A phenylalanine on a strand of the DUF6916 domain-containing protein from Stappia offers its aromatic ring to a nanobody, in a site that also holds several valines, a glutamine and acidic side chains.

Target sequence: MNDWPALEILTMEDFETRRHRKLHLAAGGETMPLEITEITKMGQSQRNGGAFSVVFRGPSEPVVDQGVHCLEFEGMKPLEIFLVPVGEDDGGRLYEAVFG

Starting nanobody: QVQLQESGGGLVQAGGSLRLSCAASGTISNEIFVGWYRQAPGKERELVAGIASSGRTYYADSVKGRFTISRDNAKNTVYLQMNSLKPEDTAVYYCAVFGYGPESGATVLAYWGQGTQVTVSS

A model of the two together, with the target as the first chain:
């Protein structure tokens, strides 16, 4: 399984190139499918390529609370990132990870 | 370290309005999210409204259309405008700030205020 770069050096390209992969949120022996819906520049920062955010869509239920969650992209080692709820659309609940 | 001071709570009649403020002192590297939480007697603390550093906002279903979160970066303050208040909005309201710690940018730190009481009478 491939490793992720450290969180402080992740870029938009790290997520864009894996946008099509199967993705799950792992929590307490349960898995919940997610999909990336947006990857957005947020401006300048110390991060190479600038700050950015990634929006994920999951099922309407259960609603996931803000916190550090374990994301599992197919073929990758687990990625622990802080997700926050940011609303919903017709496809489900939306969550955002911000990389500042 | 970051210290948070909530203000603006009080007693209000149903249908009334209050504006809560959360003033932050100090700095947190790479702020991620600021949220307003509430805890009513006998209930668990719940996220009511939040604003991510991206500017995206979240509102719990019970408050959509009535509450508005906003921020004033110059004053390092986050506000919760609460309109059309109902008795079920009675709770202690807390603000919380989440951000990456200074060492690596991978550890998330949480800072909580002491809370401000909101009481909505019928």
């Amino acid at each position: 399984m491939n490793d992720w770069p450290a969180l402080e050096i992740l870029t938009m390209e790290d997520f864009e190139t894996r946008r099509h992969r199967k993705l799950h949120l792992a929590a307490g022996g349960e898995t919940m499918p997610l999909e990336i819906t947006e990857i957005t520049k947020m401006g300048q920062s110390q991060r190479n390529g600038g700050a950015f955010s990634v929006v994920f869509r999951g099922p309407s239920e259960p609603v996931v609370d803000q916190g550090v969650h374990c994301l599992e992209f197919e073929g990758m080692k687990p990625l622990e990132i802080f997700l926050v709820p940011v609303g919903e659309d017709d496809g489900g609940r939306l969550y955002e990870a911000v990389f500042g | 370290q970051v210290q948070l001071q909530e203000s603006g709570g009080g007693l209000v009649q149903a249908g009334g309005s209050l504006r809560l403020s959360c003033a932050a002192s100090g700095t947190i590297s790479n702020e991620i999210f600021v949220g307003w939480y509430r805890q009513a007697p006998g209930k668990e603390r719940e996220l009511v409204a939040g604003i991510a550093s991206s500017g995206r906002t979240y509102y719990a279903d019970s408050v959509k259309g009535r509450f508005t979160i906003s921020r004033d970066n110059a004053k390092n303050t986050v506000y919760l405008q609460m309109n059309s208040l109902k008795p079920e909005d009675t709770a202690v309201y807390y603000c919380a700030v989440f951000g990456y710690g200074p060492e690596s940018g991978a550890t998330v730190l949480a800072y909580w205020g002491q809370g401000t009481q909101v009481t909505v009478s019928s």

All structures and effects on binding described here are computed by a structure prediction model, not measured in a laboratory. Residues are numbered sequentially along each chain, without an antibody numbering scheme.

That phenylalanine is target F82, and in the starting design the binder's I32, F98 and V108 lie against it. Binder F33 rests on target V84, framework Y37 hydrogen-bonds to target Q66, and CDR2 reaches target E38 and E96. Each design is built on the best design so far and compared with it.

What does T107I do in the binder's CDR3?

Prediction: It is harmless, but brings no gain and is not kept. Neither threonine nor the more hydrophobic isoleucine holds a steady contact with the target.

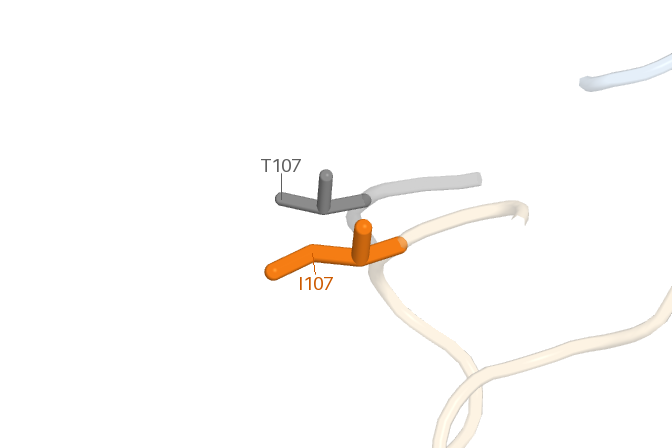
T107I is shown with the old side chain gray and the new one orange; target residues, blue in these close-ups, are too distant to appear. These views use one predicted model apiece and draw its polar contacts as dashes; the text follows the consensus of the predictions, so the two can differ.

How does the binder fare with R56V in CDR2?

Prediction: It binds far more weakly. Arginine forms salt bridges with target E38 and E96 and lies against V55 and V86. The mutant cannot be placed reliably, probably because valine has neither the charge nor the reach for that job.

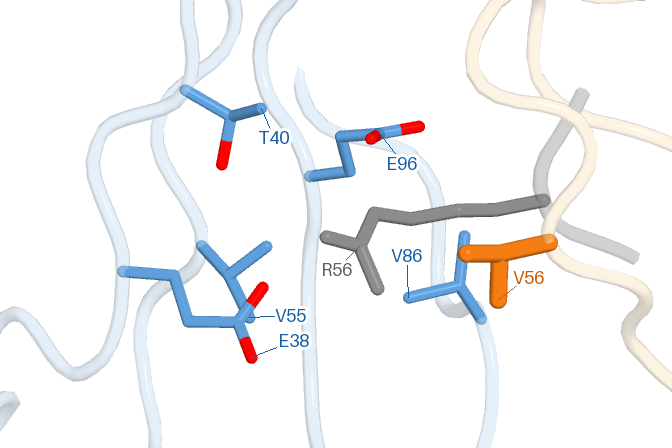
R56V is shown with target E38, T40, V55, V86 and E96.

What about its CDR2 neighbor, with T57D?

Prediction: The calculation disfavors it. Threonine only grazes target V86, so lost contacts hardly explain why the binding position becomes uncertain. An added negative charge may be unwelcome in a loop that faces target glutamates.

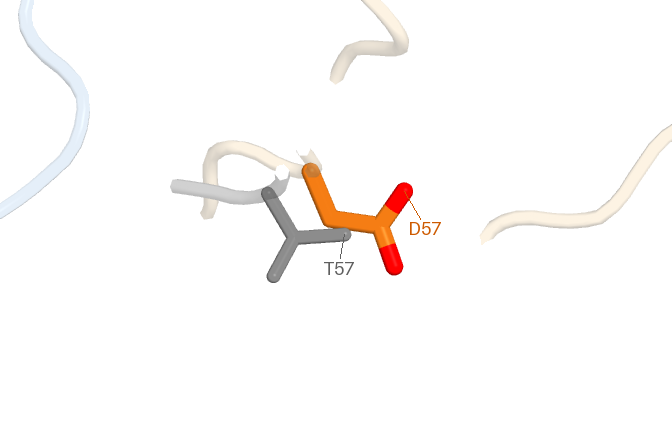
T57D is shown with no target residue near enough to draw.

Does Y100I in CDR3 change anything?

Prediction: This design is a poorer predicted binder. Tyrosine makes only light contact with target F82 and V98, yet with isoleucine no dependable complex emerges. The ring may help shape the loop, though the contacts do not establish this.

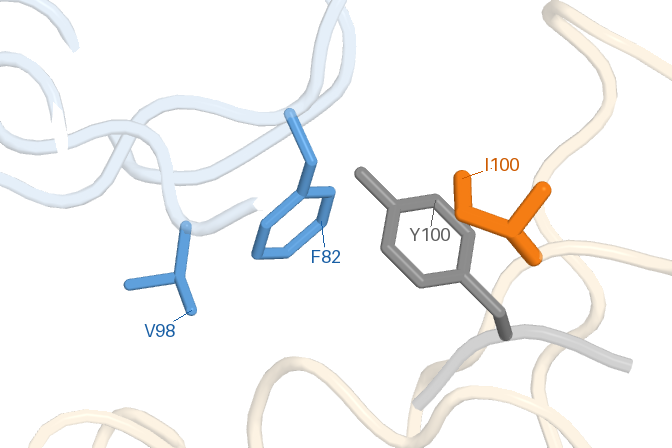
Y100I appears beside target F82 and V98.

What happens with R56H/T57Y/V108L, spanning CDR2 and CDR3?

Prediction: The combination is harmful, and its placement on the target is uncertain. Histidine is shorter than arginine and mostly uncharged, so it is unlikely to keep both salt bridges. However, position 57 also gains bulk and V108, which rests on target F82, is replaced, so no single mutation can take the blame.

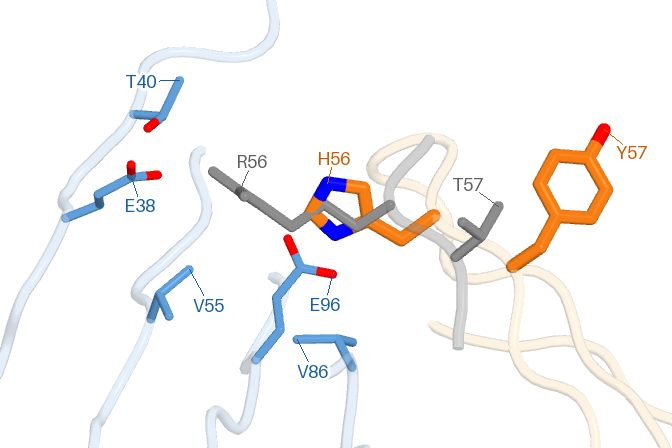
R56H and T57Y are shown with target E38, T40, V55, V86 and E96.

What comes of adding one hydroxyl to CDR3, with A106S?

Prediction: The design is expected to bind far more weakly. Alanine's methyl group sits against target L7, a helix residue, and with serine the model finds no convincing arrangement. Burying a polar group against leucine may be costly where the fit is this close.

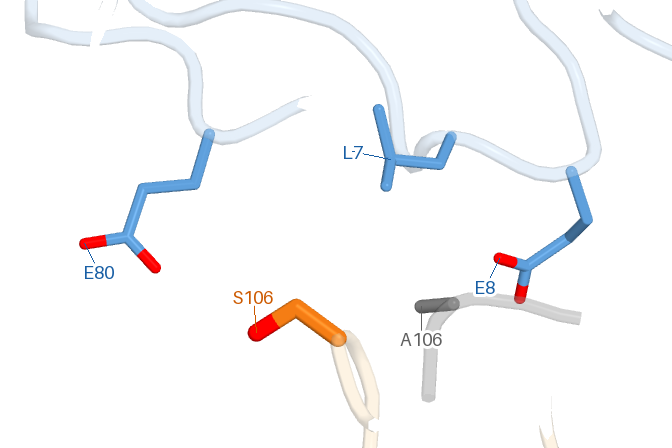
A106S is overlaid on the earlier pose, near target L7, E8 and E80.

How does F33D/T57Y/S104L fare, with one mutation in each CDR?

Prediction: It is strongly disfavored, and yields no trustworthy complex. Beforehand, binder F33 covers target V84, while T57 and S104 only brush target V86 and E8, respectively. Putting a charge against a valine is a plausible cause, but it is not tested alone.

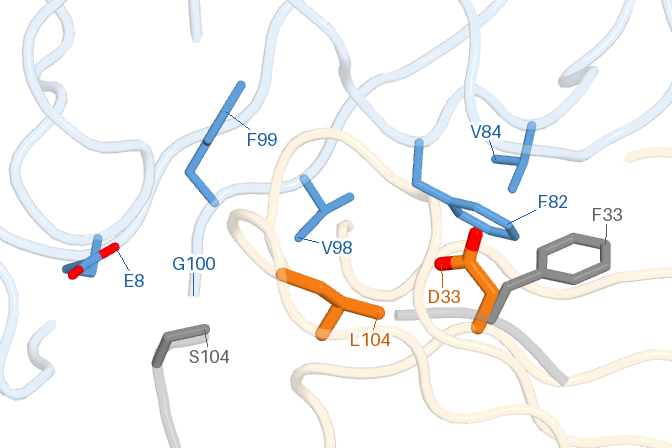
F33D and S104L are overlaid on the earlier pose, with target residues including E8, F82, V84 and V98.

And F33K/Y58F/S104Y, across the same three loops?

Prediction: This is a much poorer predicted binder, with no settled position on the target. Y58F retains the ring that lies on target P85 and V86, and S104Y enlarges a marginal residue. F33K again replaces a hydrophobic contact with a charge, which adds to the suspicion about position 33 without isolating it.

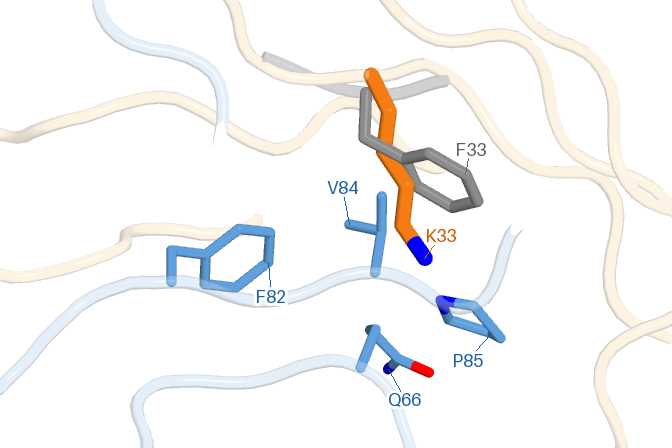
F33K is overlaid on the earlier pose, with target Q66, F82, V84 and P85.

What is the effect of removing a charge from CDR1, with E31I?

Prediction: Binding is essentially unchanged. Neither side chain engages the target steadily, and binder R56 loses its contact with target V55 at no evident cost. The starting nanobody remains the best design so far.

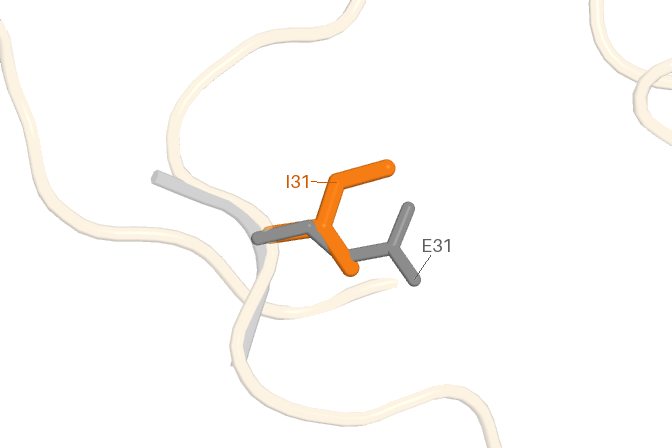
E31I is shown with no target residue within drawing range.

What does a larger ring do in CDR3, with F98W?

Prediction: The design binds more tightly. Phenylalanine lies against target F82, whereas tryptophan spans both F82 and Q66, so its broader face probably covers this patch better. Elsewhere, binder Y100 gains a hydrogen bond to the backbone of target V98, while binder S54 comes away from target M42. F98W is carried forward.

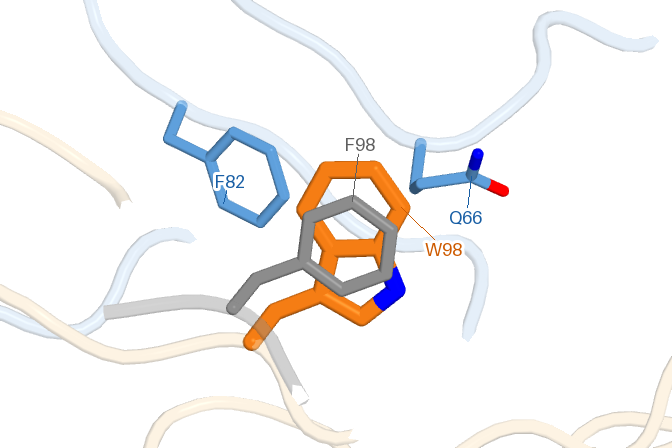
F98W is shown with target Q66 and F82.

How does this design respond to S104K in CDR3?

Prediction: The mutation is harmful, and is dropped. Serine skims target E8, whereas lysine settles against target A6, and the binder shifts. Binder F33, L47 and S54 gain contacts with target F82, Q66 and M42, respectively. However, binder Y58 leaves target V86, and the salt bridges from binder D61 and K64 to target R93 and E88 break. The losses seem to outweigh the gains.

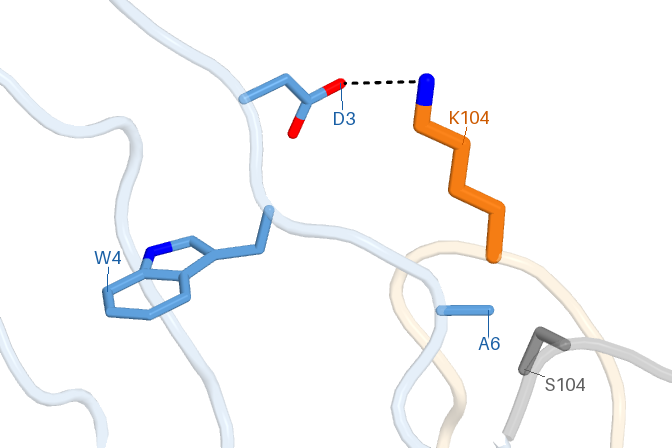
S104K is shown with target D3, W4 and A6, the old binder overlaid on the new pose.

What follows from A52L in CDR2?

Prediction: The calculation favors it. Alanine scarcely reaches target V84, V86 and E96, while leucine presses against V84, E96 and V98, probably filling spare room over the strands. The binder shifts, bringing its F33 onto target Q66 and F82 and its L47 onto Q66. Binder Y37 loses its packing against Q66, binder Y58 leaves target V86, and the D61 salt bridge to target R93 goes. The best design so far now carries A52L/F98W.

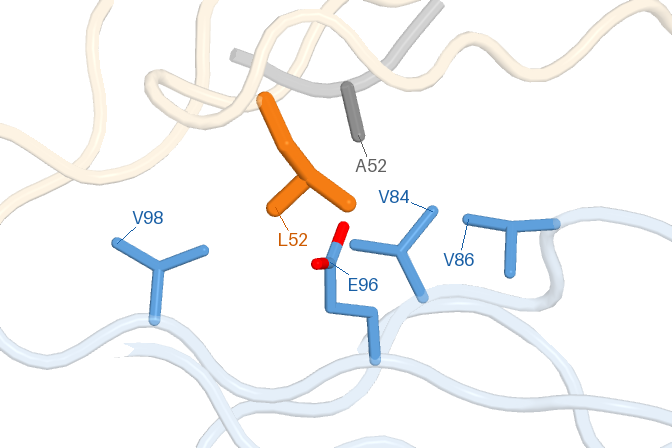
A52L is shown among target V84, V86, E96 and V98.

What does A106S do in this background?

Prediction: Here it is harmless, though not kept. Alanine now only brushes target L7, and serine does the same. The looser contact may leave room for a hydroxyl, which would explain why one mutation fares so differently in two designs.

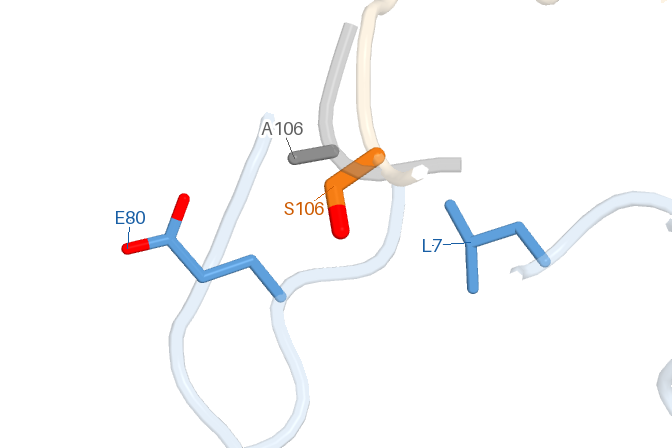
A106S appears with target L7 and E80.

How does a positive charge fare in CDR2, with L52K?

Prediction: The design binds far more weakly, and cannot be positioned with confidence. Target E96 might seem a partner for lysine, but leucine also lies against target V84 and V98. Burying a charge beside those valines probably costs more than a salt bridge could repay.

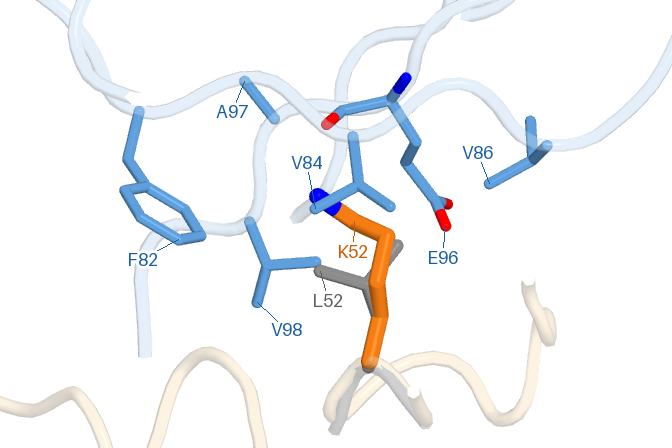
L52K is overlaid on the earlier pose, with target residues including V84, V86, E96 and V98.

Does E103N in CDR3 make a difference?

Prediction: The calculation has no real preference, so glutamate stays. Its backbone hydrogen-bonds to target E8, whereas asparagine makes only glancing contact there. That bond appears dispensable, or its loss may be offset by removing a negative charge near E8.

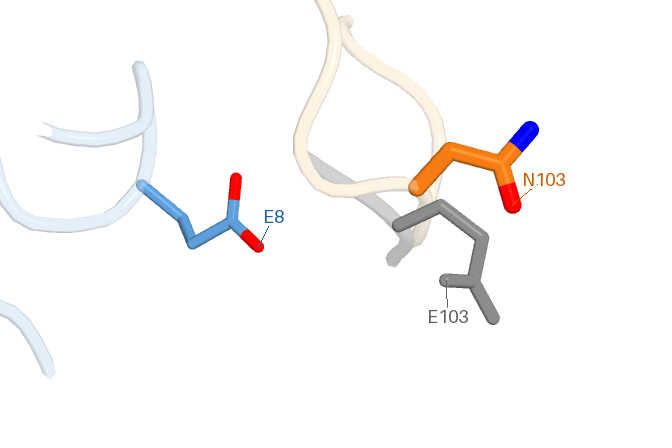
E103N is shown beside target E8.

What happens when G105V adds a side chain to CDR3?

Prediction: Binding stays about the same, and the mutation is left out. Glycine lightly touches target A6 and L7, and valine only grazes L7, so the added hydrophobic surface finds little to cover.

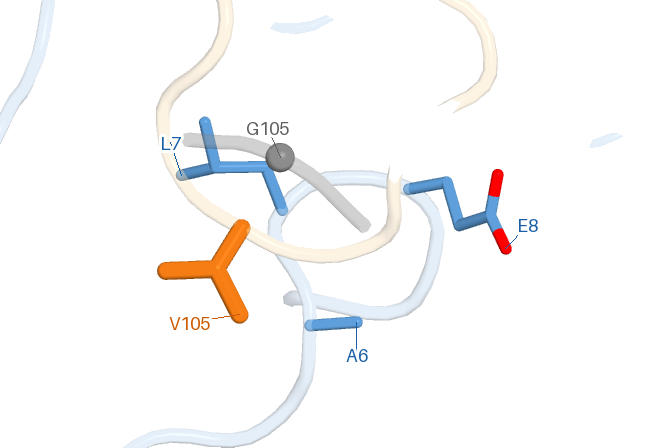
G105V is shown with target A6, L7 and E8.

How does a negative charge fare in CDR2, with L52E?

Prediction: It is very harmful, leaving no reliable model of the complex. Glutamate would put a charge where leucine meets target V84 and V98, and could also repel target E96. Since both charges fare badly, the position appears to need a nonpolar side chain.

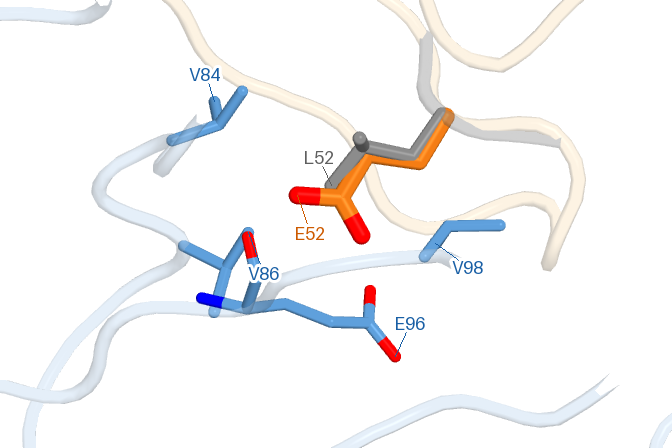
L52E is overlaid on the earlier pose, with target V84, V86, E96 and V98.

What does E31I/S104T/T107I do across CDR1 and CDR3?

Prediction: This design is a better predicted binder, and all three mutations are kept. None of the new side chains holds a steady target contact. The faint contacts of S104 with target A6 and E8 disappear, as does a hydrogen bond from binder Y100 to the backbone of target F82, so the contacts do not explain the gain. E31I and T107I are each neutral in the starting design and S104T is never tried alone, so the credit belongs to the set.

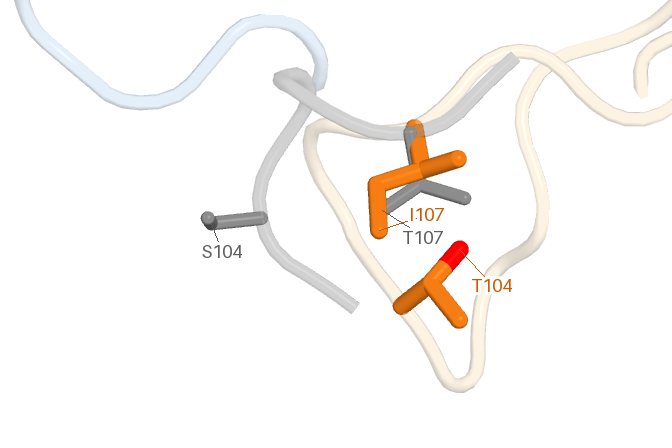
S104T and T107I are shown with the old binder overlaid on the new pose and no target residue close enough to draw.

The best design overall carries E31I/A52L/F98W/S104T/T107I. It is predicted to bind far more tightly than the starting nanobody, and its interface is modelled with confidence.

Final sequence: QVQLQESGGGLVQAGGSLRLSCAASGTISNIIFVGWYRQAPGKERELVAGILSSGRTYYADSVKGRFTISRDNAKNTVYLQMNSLKPEDTAVYYCAVWGYGPETGAIVLAYWGQGTQVTVSS

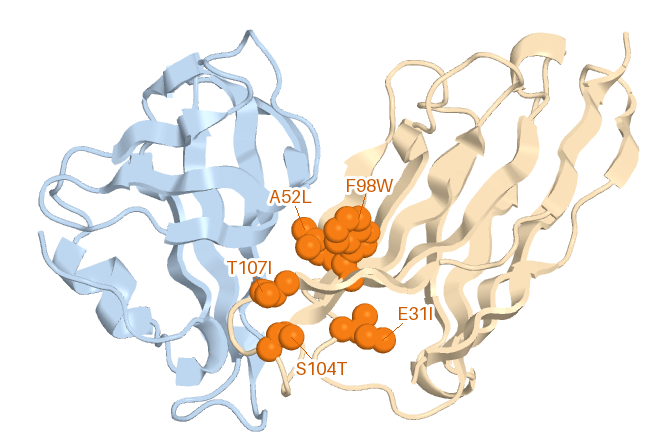
The whole final complex is shown with the target pale blue, the binder pale orange and the mutated side chains as orange spheres.

The predictions favor a binder that covers this target's strands with hydrophobic and aromatic side chains. Binder I32, F33, W98 and V108 gather around target F82, with tryptophan preferred to phenylalanine at 98. At binder position 52, leucine is favored over alanine and reaches target V84 and V98. Beside this patch, the calculation favors keeping binder R56, whose long, positive side chain pairs with target E38 and E96. Tyrosine is preferred to isoleucine at binder position 100, and ends up against target L7. Hydrogen bonds from binder Y37 to target Q66 and from binder S54 to target E96 add to the modelled interface, though neither position is varied.

The predictions argue against either charge at binder position 52, valine at 56, aspartate at 57 and lysine at 104. A charge at 33 is also suspect, although that evidence comes only from combined mutations. Serine at 106 is disfavored when that position sits snugly against target L7, and tolerated when the contact is loose.